Antibody Fv variants against the periplasmic divalent cation tolerance protein CutA

Target, CutA from Sphingomonadaceae: MSEKIALVYTLFGSTEEARRVAMILIEEKLIVCANHLAPVVSQYLWEGELVEDQEHPSLFKTSDSNVAATMARLKELHGYDTPAILSWLADRAEPAFDNWVKAQLQRT

Starting Fv, with heavy (HC) and light (LC) chains each numbered sequentially: VH: EVQLVESGGGLVQPGGSLRLSCAASGFTLSKYEMNWVRQAPGKGLEWVSWINKGIDLTYYADSVKGRFTISRDNAKNSLSLQMNSLRDEDTAVYYCARFRVPPPPKFMDVWGQGTTVTVSS VL: DIQMTQSPSSVSASVGDRVTITCRASQGLYSRLAWYQQKPGKAPKFLIYAAAILASGVPSRFSGSGSGTDFTLTISSLQPEDFATYYCLQPGDNSFTFGGGTKVEIK

Folding the sequences together gives this model.
Amino acid sequence: MSEKIALVYTLFGSTEEARRVAMILIEEKLIVCANHLAPVVSQYLWEGELVEDQEHPSLFKTSDSNVAATMARLKELHGYDTPAILSWLADRAEPAFDNWVKAQLQRT
Amino acid sequence: EVQLVESGGGLVQPGGSLRLSCAASGFTLSKYEMNWVRQAPGKGLEWVSWINKGIDLTYYADSVKGRFTISRDNAKNSLSLQMNSLRDEDTAVYYCARFRVPPPPKFMDVWGQGTTVTVSS
Amino acid sequence: DIQMTQSPSSVSASVGDRVTITCRASQGLYSRLAWYQQKPGKAPKFLIYAAAILASGVPSRFSGSGSGTDFTLTISSLQPEDFATYYCLQPGDNSFTFGGGTKVEIK
């Protein structure tokens, strides 16, 4: 069975932080690429108050077997005390892209 | 108990240099974003510099860019501010402060007591 | 950079009075605003973050409100220990700006 591609999602307090963290994860071969999305307005209740803020979401692509290590490393590098870090599996991937991902994460 | 203690202030001539230190106890400094904030005599608070945790990002106020360098020494659990080409307007009490970033927004939850820098002929 | 305009610059009030301090930002901040108290000769003390959330141990007479560009710190019943200068802070992405401060003097 072919290992599935995983997506890892988090939000940063700045674009510069997002790009620096992504570079580290790529260099460490924990992810193959990152998409830095447009800023969003985040809304949530915190200590009983409605809070609004702007955040900078990123999607990282990796293999299922790398998810745990990627999330752990991301927690270490992330500026937030308690960052939202989520992952899910792509059900399928286009074969050439799937092969490229596996080649990029392969250690020699 | 979480604590920050600044040191290294003193009297210095214009154009001179000074290095401030901030010792952290009760927490691991490298796990937090850290700041320098200053207050000139009789004036308000002015942010000076920031360093993020765990990665090589620093920011500076325009008034100090190119003259000041923030850094940290993880082995000593300390923050530093190297101040070069000092000017009269750099005279202030300098505080170090720890940022907390739960889900945003950020805030400075712990401050040191400050160290005084006087730039005078 | 985001400019912060804090008003008034000073206020004289009696114990028990309601005191209101405002900060206005040159750009929308959402809820990104903190408030600090500083007594003479002391380091600033953290009061409020995210516009309205009180720090642990801060008396309930302090409250914060606002979002976007206009923010308010209110002391509902001024006490003698509330003599201090109050500062707002916007903790932006890559630069941080304090308001000019409001000195609260007790008559």

All structures and binding outcomes here are computed, and none has been measured.

(1) The first candidate changes LC serine 31 and LC arginine 32, both in CDR-L1, to asparagine. LC Ser31 contacts target Val51 and hydrogen-bonds to the Glu52 backbone, while LC Arg32 forms a salt bridge with target Asp53. The pair is predicted to destabilize the complex greatly, so the starting Fv remains the baseline. No reliable pose emerges. Loss of the charge pairing is a plausible cause, but the two changes are not separated.

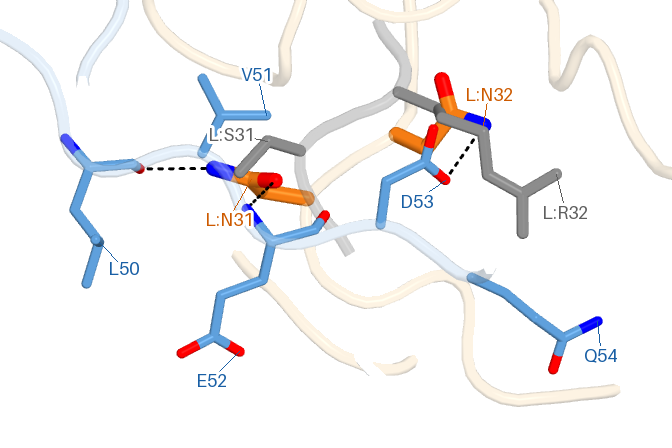
LC serine 31 and arginine 32 to asparagine beside target Leu50 to Gln54, with old side chains gray, new ones orange and target residues blue. These views use one predicted model apiece and draw its polar contacts as dashes; the discussion ignores those that don't recur across predictions.

(2) HC proline 103 to tyrosine alters a CDR-H3 residue resting against target Tyr44 and Trp46. The change is expected to help and enters the baseline. The tyrosine keeps both partners, HC Pro105 now reaches them too, and HC Pro102 gains a backbone hydrogen bond with target Thr82. The benefit may come from better seating of the whole loop.

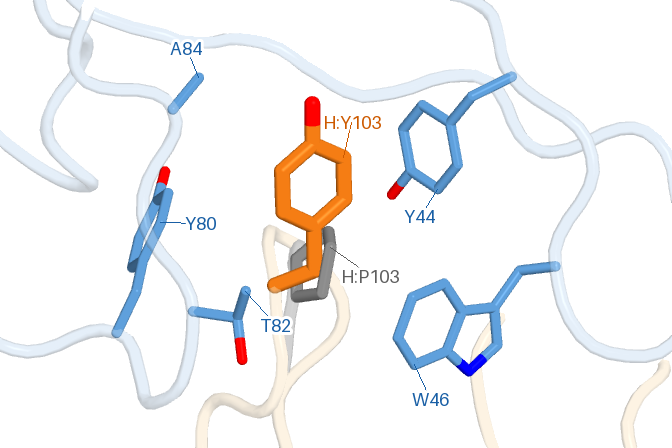
HC proline 103 to tyrosine, with target Tyr44, Trp46 and Thr82.

(3) HC tyrosine 103 to valine replaces the ring lying against target Tyr44 and Trp46. This is expected to hurt badly, and the baseline keeps tyrosine. Valine reaches only Trp46, suggesting that losing touch with Tyr44 is costly at this position.

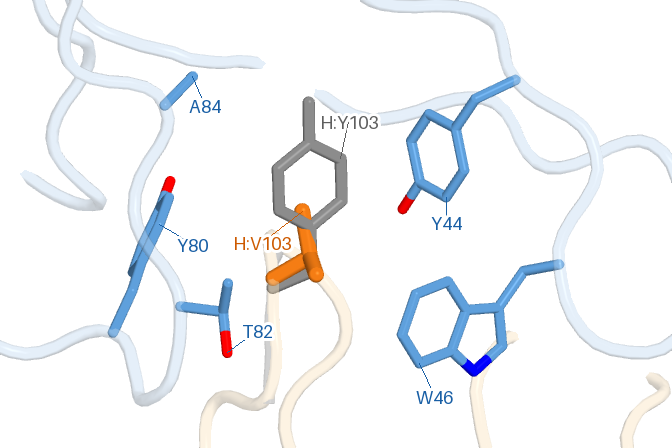
HC tyrosine 103 to valine, with target Tyr44 and Trp46.

(4) LC tyrosine 30 to phenylalanine removes the hydroxyl from a residue contacting target Val41, Glu52, Asp53 and Gln54. Predicted stability is about the same, and the baseline stands. Phenylalanine keeps all four contacts, so the hydroxyl appears dispensable.

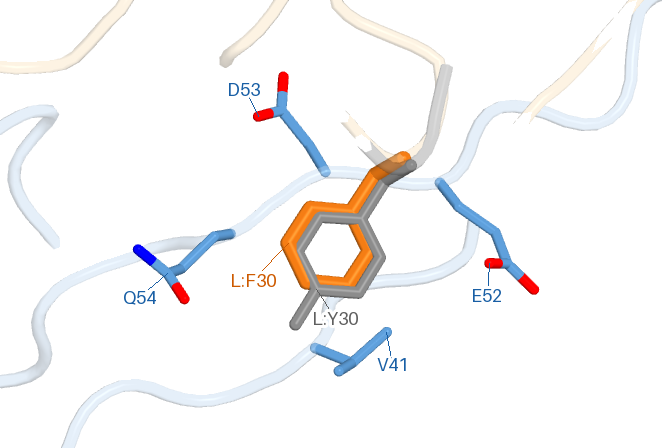
LC tyrosine 30 to phenylalanine, with target Val41 and Glu52 to Gln54.

(5) HC proline 102 to glycine affects a residue that touches target Trp46 and shares a backbone hydrogen bond with Thr82. The change is expected neither to help nor to hurt, and is not kept. Glycine only grazes target Tyr80 to Thr82. HC Tyr103 takes over the Thr82 bond and gains target Glu55 and Tyr80, possibly offsetting the packing that it and HC Pro104 lose.

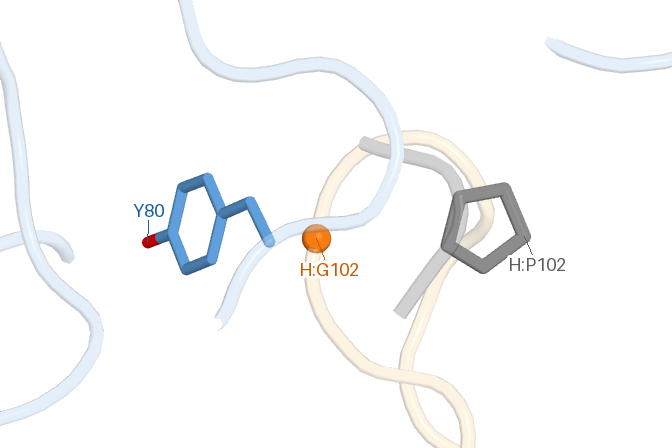
HC proline 102 to glycine near target Tyr80, with the old binder overlaid on the new pose.

(6) This candidate combines HC asparagine 52 to histidine with HC proline 104 to serine. The asparagine, in CDR-H2, brushes target Glu17, and the proline contacts target Tyr44, Asp53 and Glu55. Together the changes are predicted to stabilize the complex, and both are carried forward. HC His52 hydrogen-bonds to Glu17, and HC Ser104 to Tyr44 and Asp53, although HC Pro105 and LC Ala50 lose contacts. Hydrogen-bond donors probably suit these acidic patches, but neither change can be credited alone.

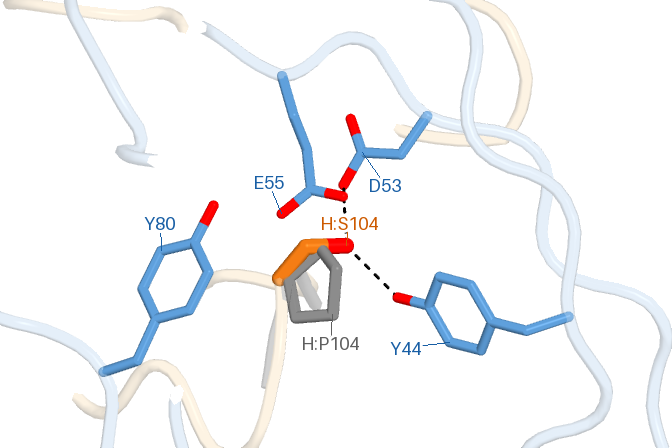
HC proline 104 to serine, with target Tyr44, Asp53, Glu55 and Tyr80.

(7) HC tyrosine 103 to tryptophan is paired with LC asparagine 94 to serine in CDR-L3. The tyrosine contacts target Tyr44, Trp46 and Ala84, while the asparagine skims target Ser14 and Glu16. Little effect is predicted, and neither is adopted. Tryptophan retains Tyr44 and Trp46, and serine has no lasting contact. The larger ring seems to offer nothing extra.

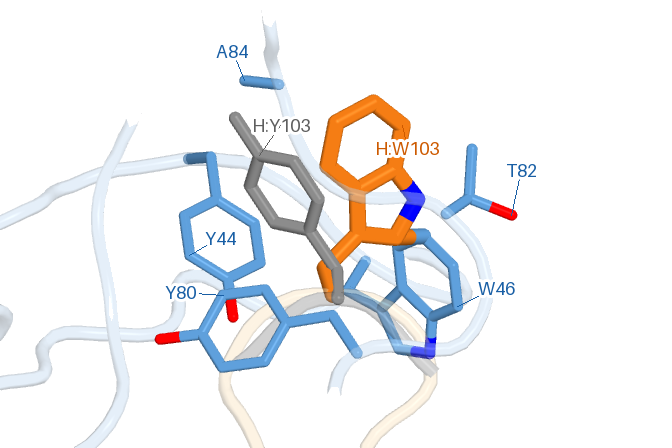
HC tyrosine 103 to tryptophan, with target Tyr44, Trp46 and Ala84.

(8) HC valine 101 to tryptophan enlarges a CDR-H3 residue that touches target Tyr80 and pairs through its backbone with Asp81. Predicted to stabilize the complex, the change joins the baseline. Tryptophan preserves both interactions and extends to target Gly13, Glu17 and Gly79, while HC Tyr103 gains target Tyr80 and Pro83. The broad indole likely covers surface beside the two glycines that valine cannot reach.

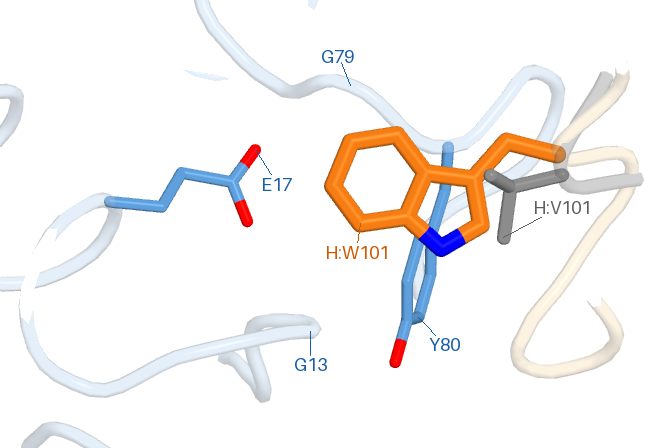
HC valine 101 to tryptophan, with target Gly13, Glu17, Gly79 and Tyr80.

(9) LC serine 31 to arginine lengthens the residue that contacts target Val51 and bonds to the Glu52 backbone. The expected effect is neutral, so serine stays. Arginine keeps the backbone-to-backbone bond, lies against target Leu50 and Glu52, and hydrogen-bonds to the Leu50 backbone. Main-chain pairing may matter more here than side-chain size.

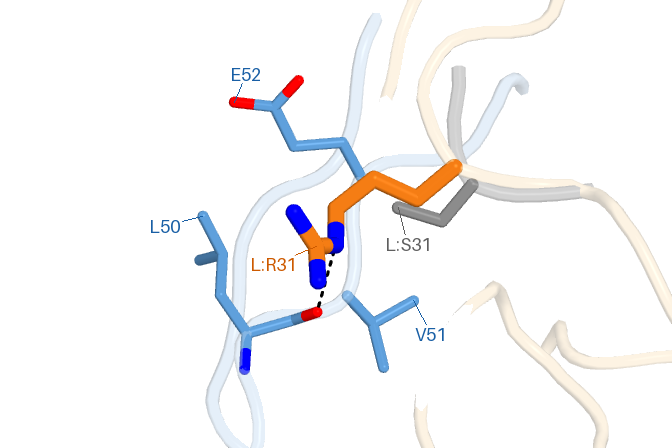
LC serine 31 to arginine, with target Leu50, Val51 and Glu52.

(10) HC glutamate 33 to proline changes a CDR-H1 residue in marginal contact with target Gly79. The complex is predicted to be about as stable, and the baseline is retained. Proline makes no steady contact. HC Tyr59, Trp101 and Lys106 lose their links to target Ser14, Glu17 and Gly13, respectively, while LC Asn94 gains a bond to Ser14. The lost links appear minor or compensated.

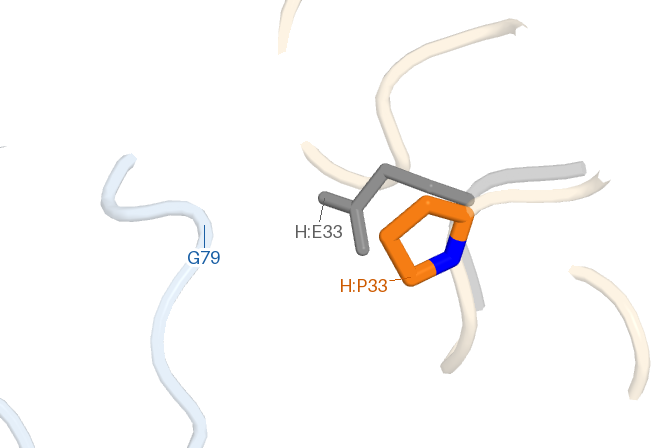
HC glutamate 33 to proline, with target Gly79.

(11) HC tyrosine 103 to phenylalanine trims a side chain contacting target Tyr44, Trp46, Tyr80 and Pro83. No appreciable difference is expected, and tyrosine remains. Phenylalanine holds Tyr44 and Trp46 and exchanges the other two for target Ala84, which suggests that the hydroxyl contributes little.

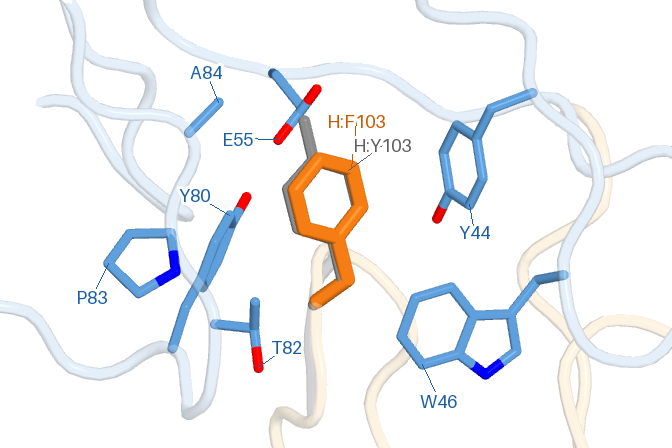
HC tyrosine 103 to phenylalanine, with target Tyr44, Trp46, Tyr80, Pro83 and Ala84.

(12) HC glutamate 33 to threonine accompanies HC histidine 52 to tyrosine. The glutamate scarcely reaches target Gly79, whereas the histidine hydrogen-bonds to target Glu17. The combination is expected to hurt and is dropped. Threonine has no stable partner, and tyrosine touches Glu17 without bonding to it. Since candidate 10 tolerates replacing HC Glu33, with the same losses elsewhere, the missing histidine bond is the likelier cause.

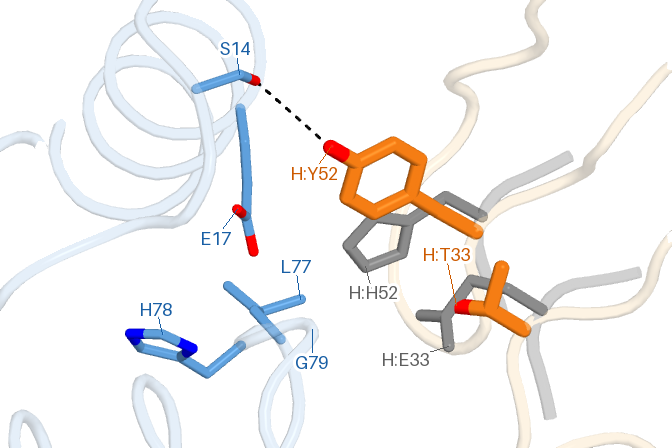
HC histidine 52 to tyrosine and glutamate 33 to threonine, with target Ser14, Glu17 and Gly79.

(13) HC lysine 106 to serine shortens a CDR-H3 side chain that hydrogen-bonds to the backbone of target Gly13. Predicted binding is essentially unchanged, and lysine is kept. Serine has no persistent contact, and the salt bridge from HC Arg100 to target Asp81 also disappears. New contacts, from HC Tyr103 to target Glu55 and from HC Pro105 to target Tyr44, may compensate.

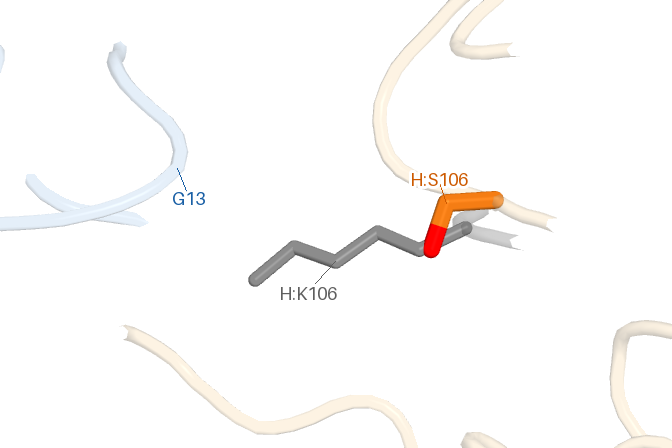
HC lysine 106 to serine, with target Gly13.

(14) HC leucine 57 to aspartate puts a charge in CDR-H2, where leucine lies against Glu16 and Glu17 of a target helix. The change is predicted to destabilize the complex and is set aside. Aspartate instead forms a salt bridge with target Arg20, while HC Ile55 loses target Val21 and HC Tyr59 loses target Ser14 and Glu16. One ion pair apparently cannot repay the lost packing, and the nearby glutamates may repel the carboxylate.

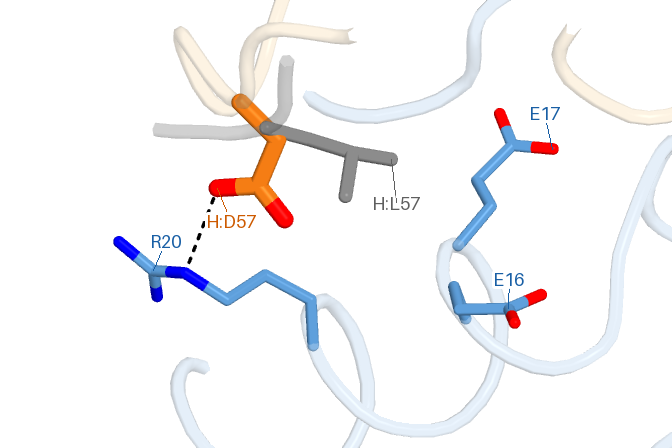
HC leucine 57 to aspartate, with target Glu16, Glu17 and Arg20.

(15) HC leucine 57 to threonine comes with LC tyrosine 30 to histidine. The leucine covers target Glu16 and Glu17, and the tyrosine spans target Val41 and Glu52 to Gln54. These changes are expected to hurt, leaving the baseline as it is. Threonine only brushes target Arg20, while histidine gains a hydrogen bond to Glu52 but loses Gln54. Reduced packing at either site could be responsible, and a cost at HC position 57 would agree with candidate 14.

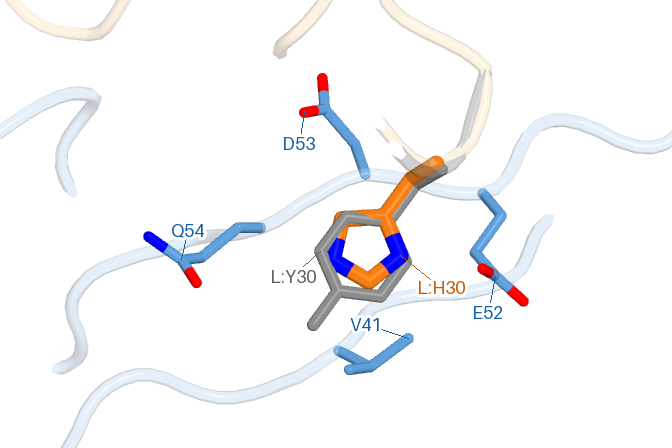
LC tyrosine 30 to histidine, with target Val41 and Glu52 to Gln54.

(16) HC tyrosine 103 to threonine replaces the ring contacting target Tyr44, Trp46, Tyr80 and Pro83. The prediction shows little change in stability, so tyrosine stays. Threonine hydrogen-bonds to Tyr44 and touches target Trp46 and Thr82, and HC Trp101 and Ser104 each gain a hydrogen bond. Keeping hold of Tyr44 may explain why it fares better than the similarly sized valine, although the baseline also differs from that of candidate 3.

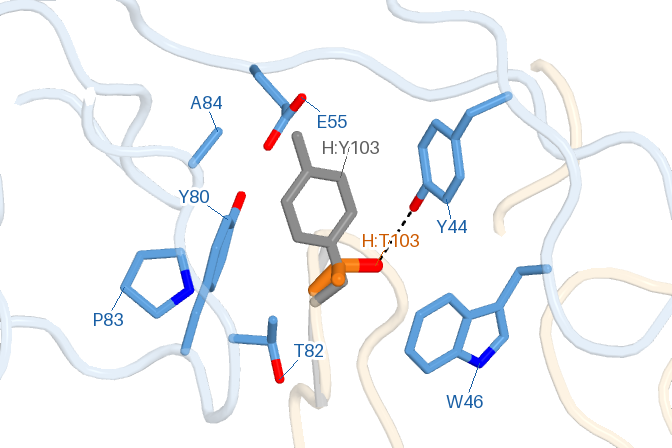
HC tyrosine 103 to threonine, with target Tyr44, Trp46 and Thr82.

Candidate 8 is the best overall, with a complex predicted to be far more stable than the starting one. It carries HC asparagine 52 to histidine, valine 101 to tryptophan, proline 103 to tyrosine and proline 104 to serine, and its interface is modelled with confidence.

Final Fv: VH: EVQLVESGGGLVQPGGSLRLSCAASGFTLSKYEMNWVRQAPGKGLEWVSWIHKGIDLTYYADSVKGRFTISRDNAKNSLSLQMNSLRDEDTAVYYCARFRWPYSPKFMDVWGQGTTVTVSS VL: DIQMTQSPSSVSASVGDRVTITCRASQGLYSRLAWYQQKPGKAPKFLIYAAAILASGVPSRFSGSGSGTDFTLTISSLQPEDFATYYCLQPGDNSFTFGGGTKVEIK

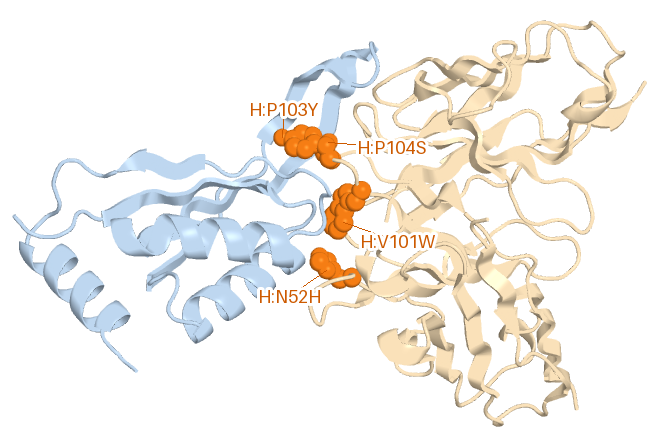
The final complex, with CutA pale blue, the Fv pale orange and side chains that differ from the start as orange spheres.

Against CutA, the predictions favor a CDR-H3 with a large aromatic at HC 101, covering target Gly13, Gly79 and Tyr80, and backbone pairing with target Asp81 and Thr82. At HC 103 they favor engaging both target Tyr44 and Trp46, which aromatic residues and threonine do with similar results. Histidine at HC 52 and serine at HC 104 are favored as a pair, bonding to target Glu17 and to target Tyr44 and Asp53. Leucine suits HC 57, against the helix. Along the target strand from Val51 to Gln54, the preferred arrangement is tyrosine or phenylalanine at LC 30, backbone pairing at LC 31 and probably arginine at LC 32. HC 33, 102 and 106 each tolerate a substitution without gain.

The predictions disfavor valine at HC 103, short polar or acidic residues at HC 57, asparagine at both LC 31 and 32, and probably tyrosine at HC 52.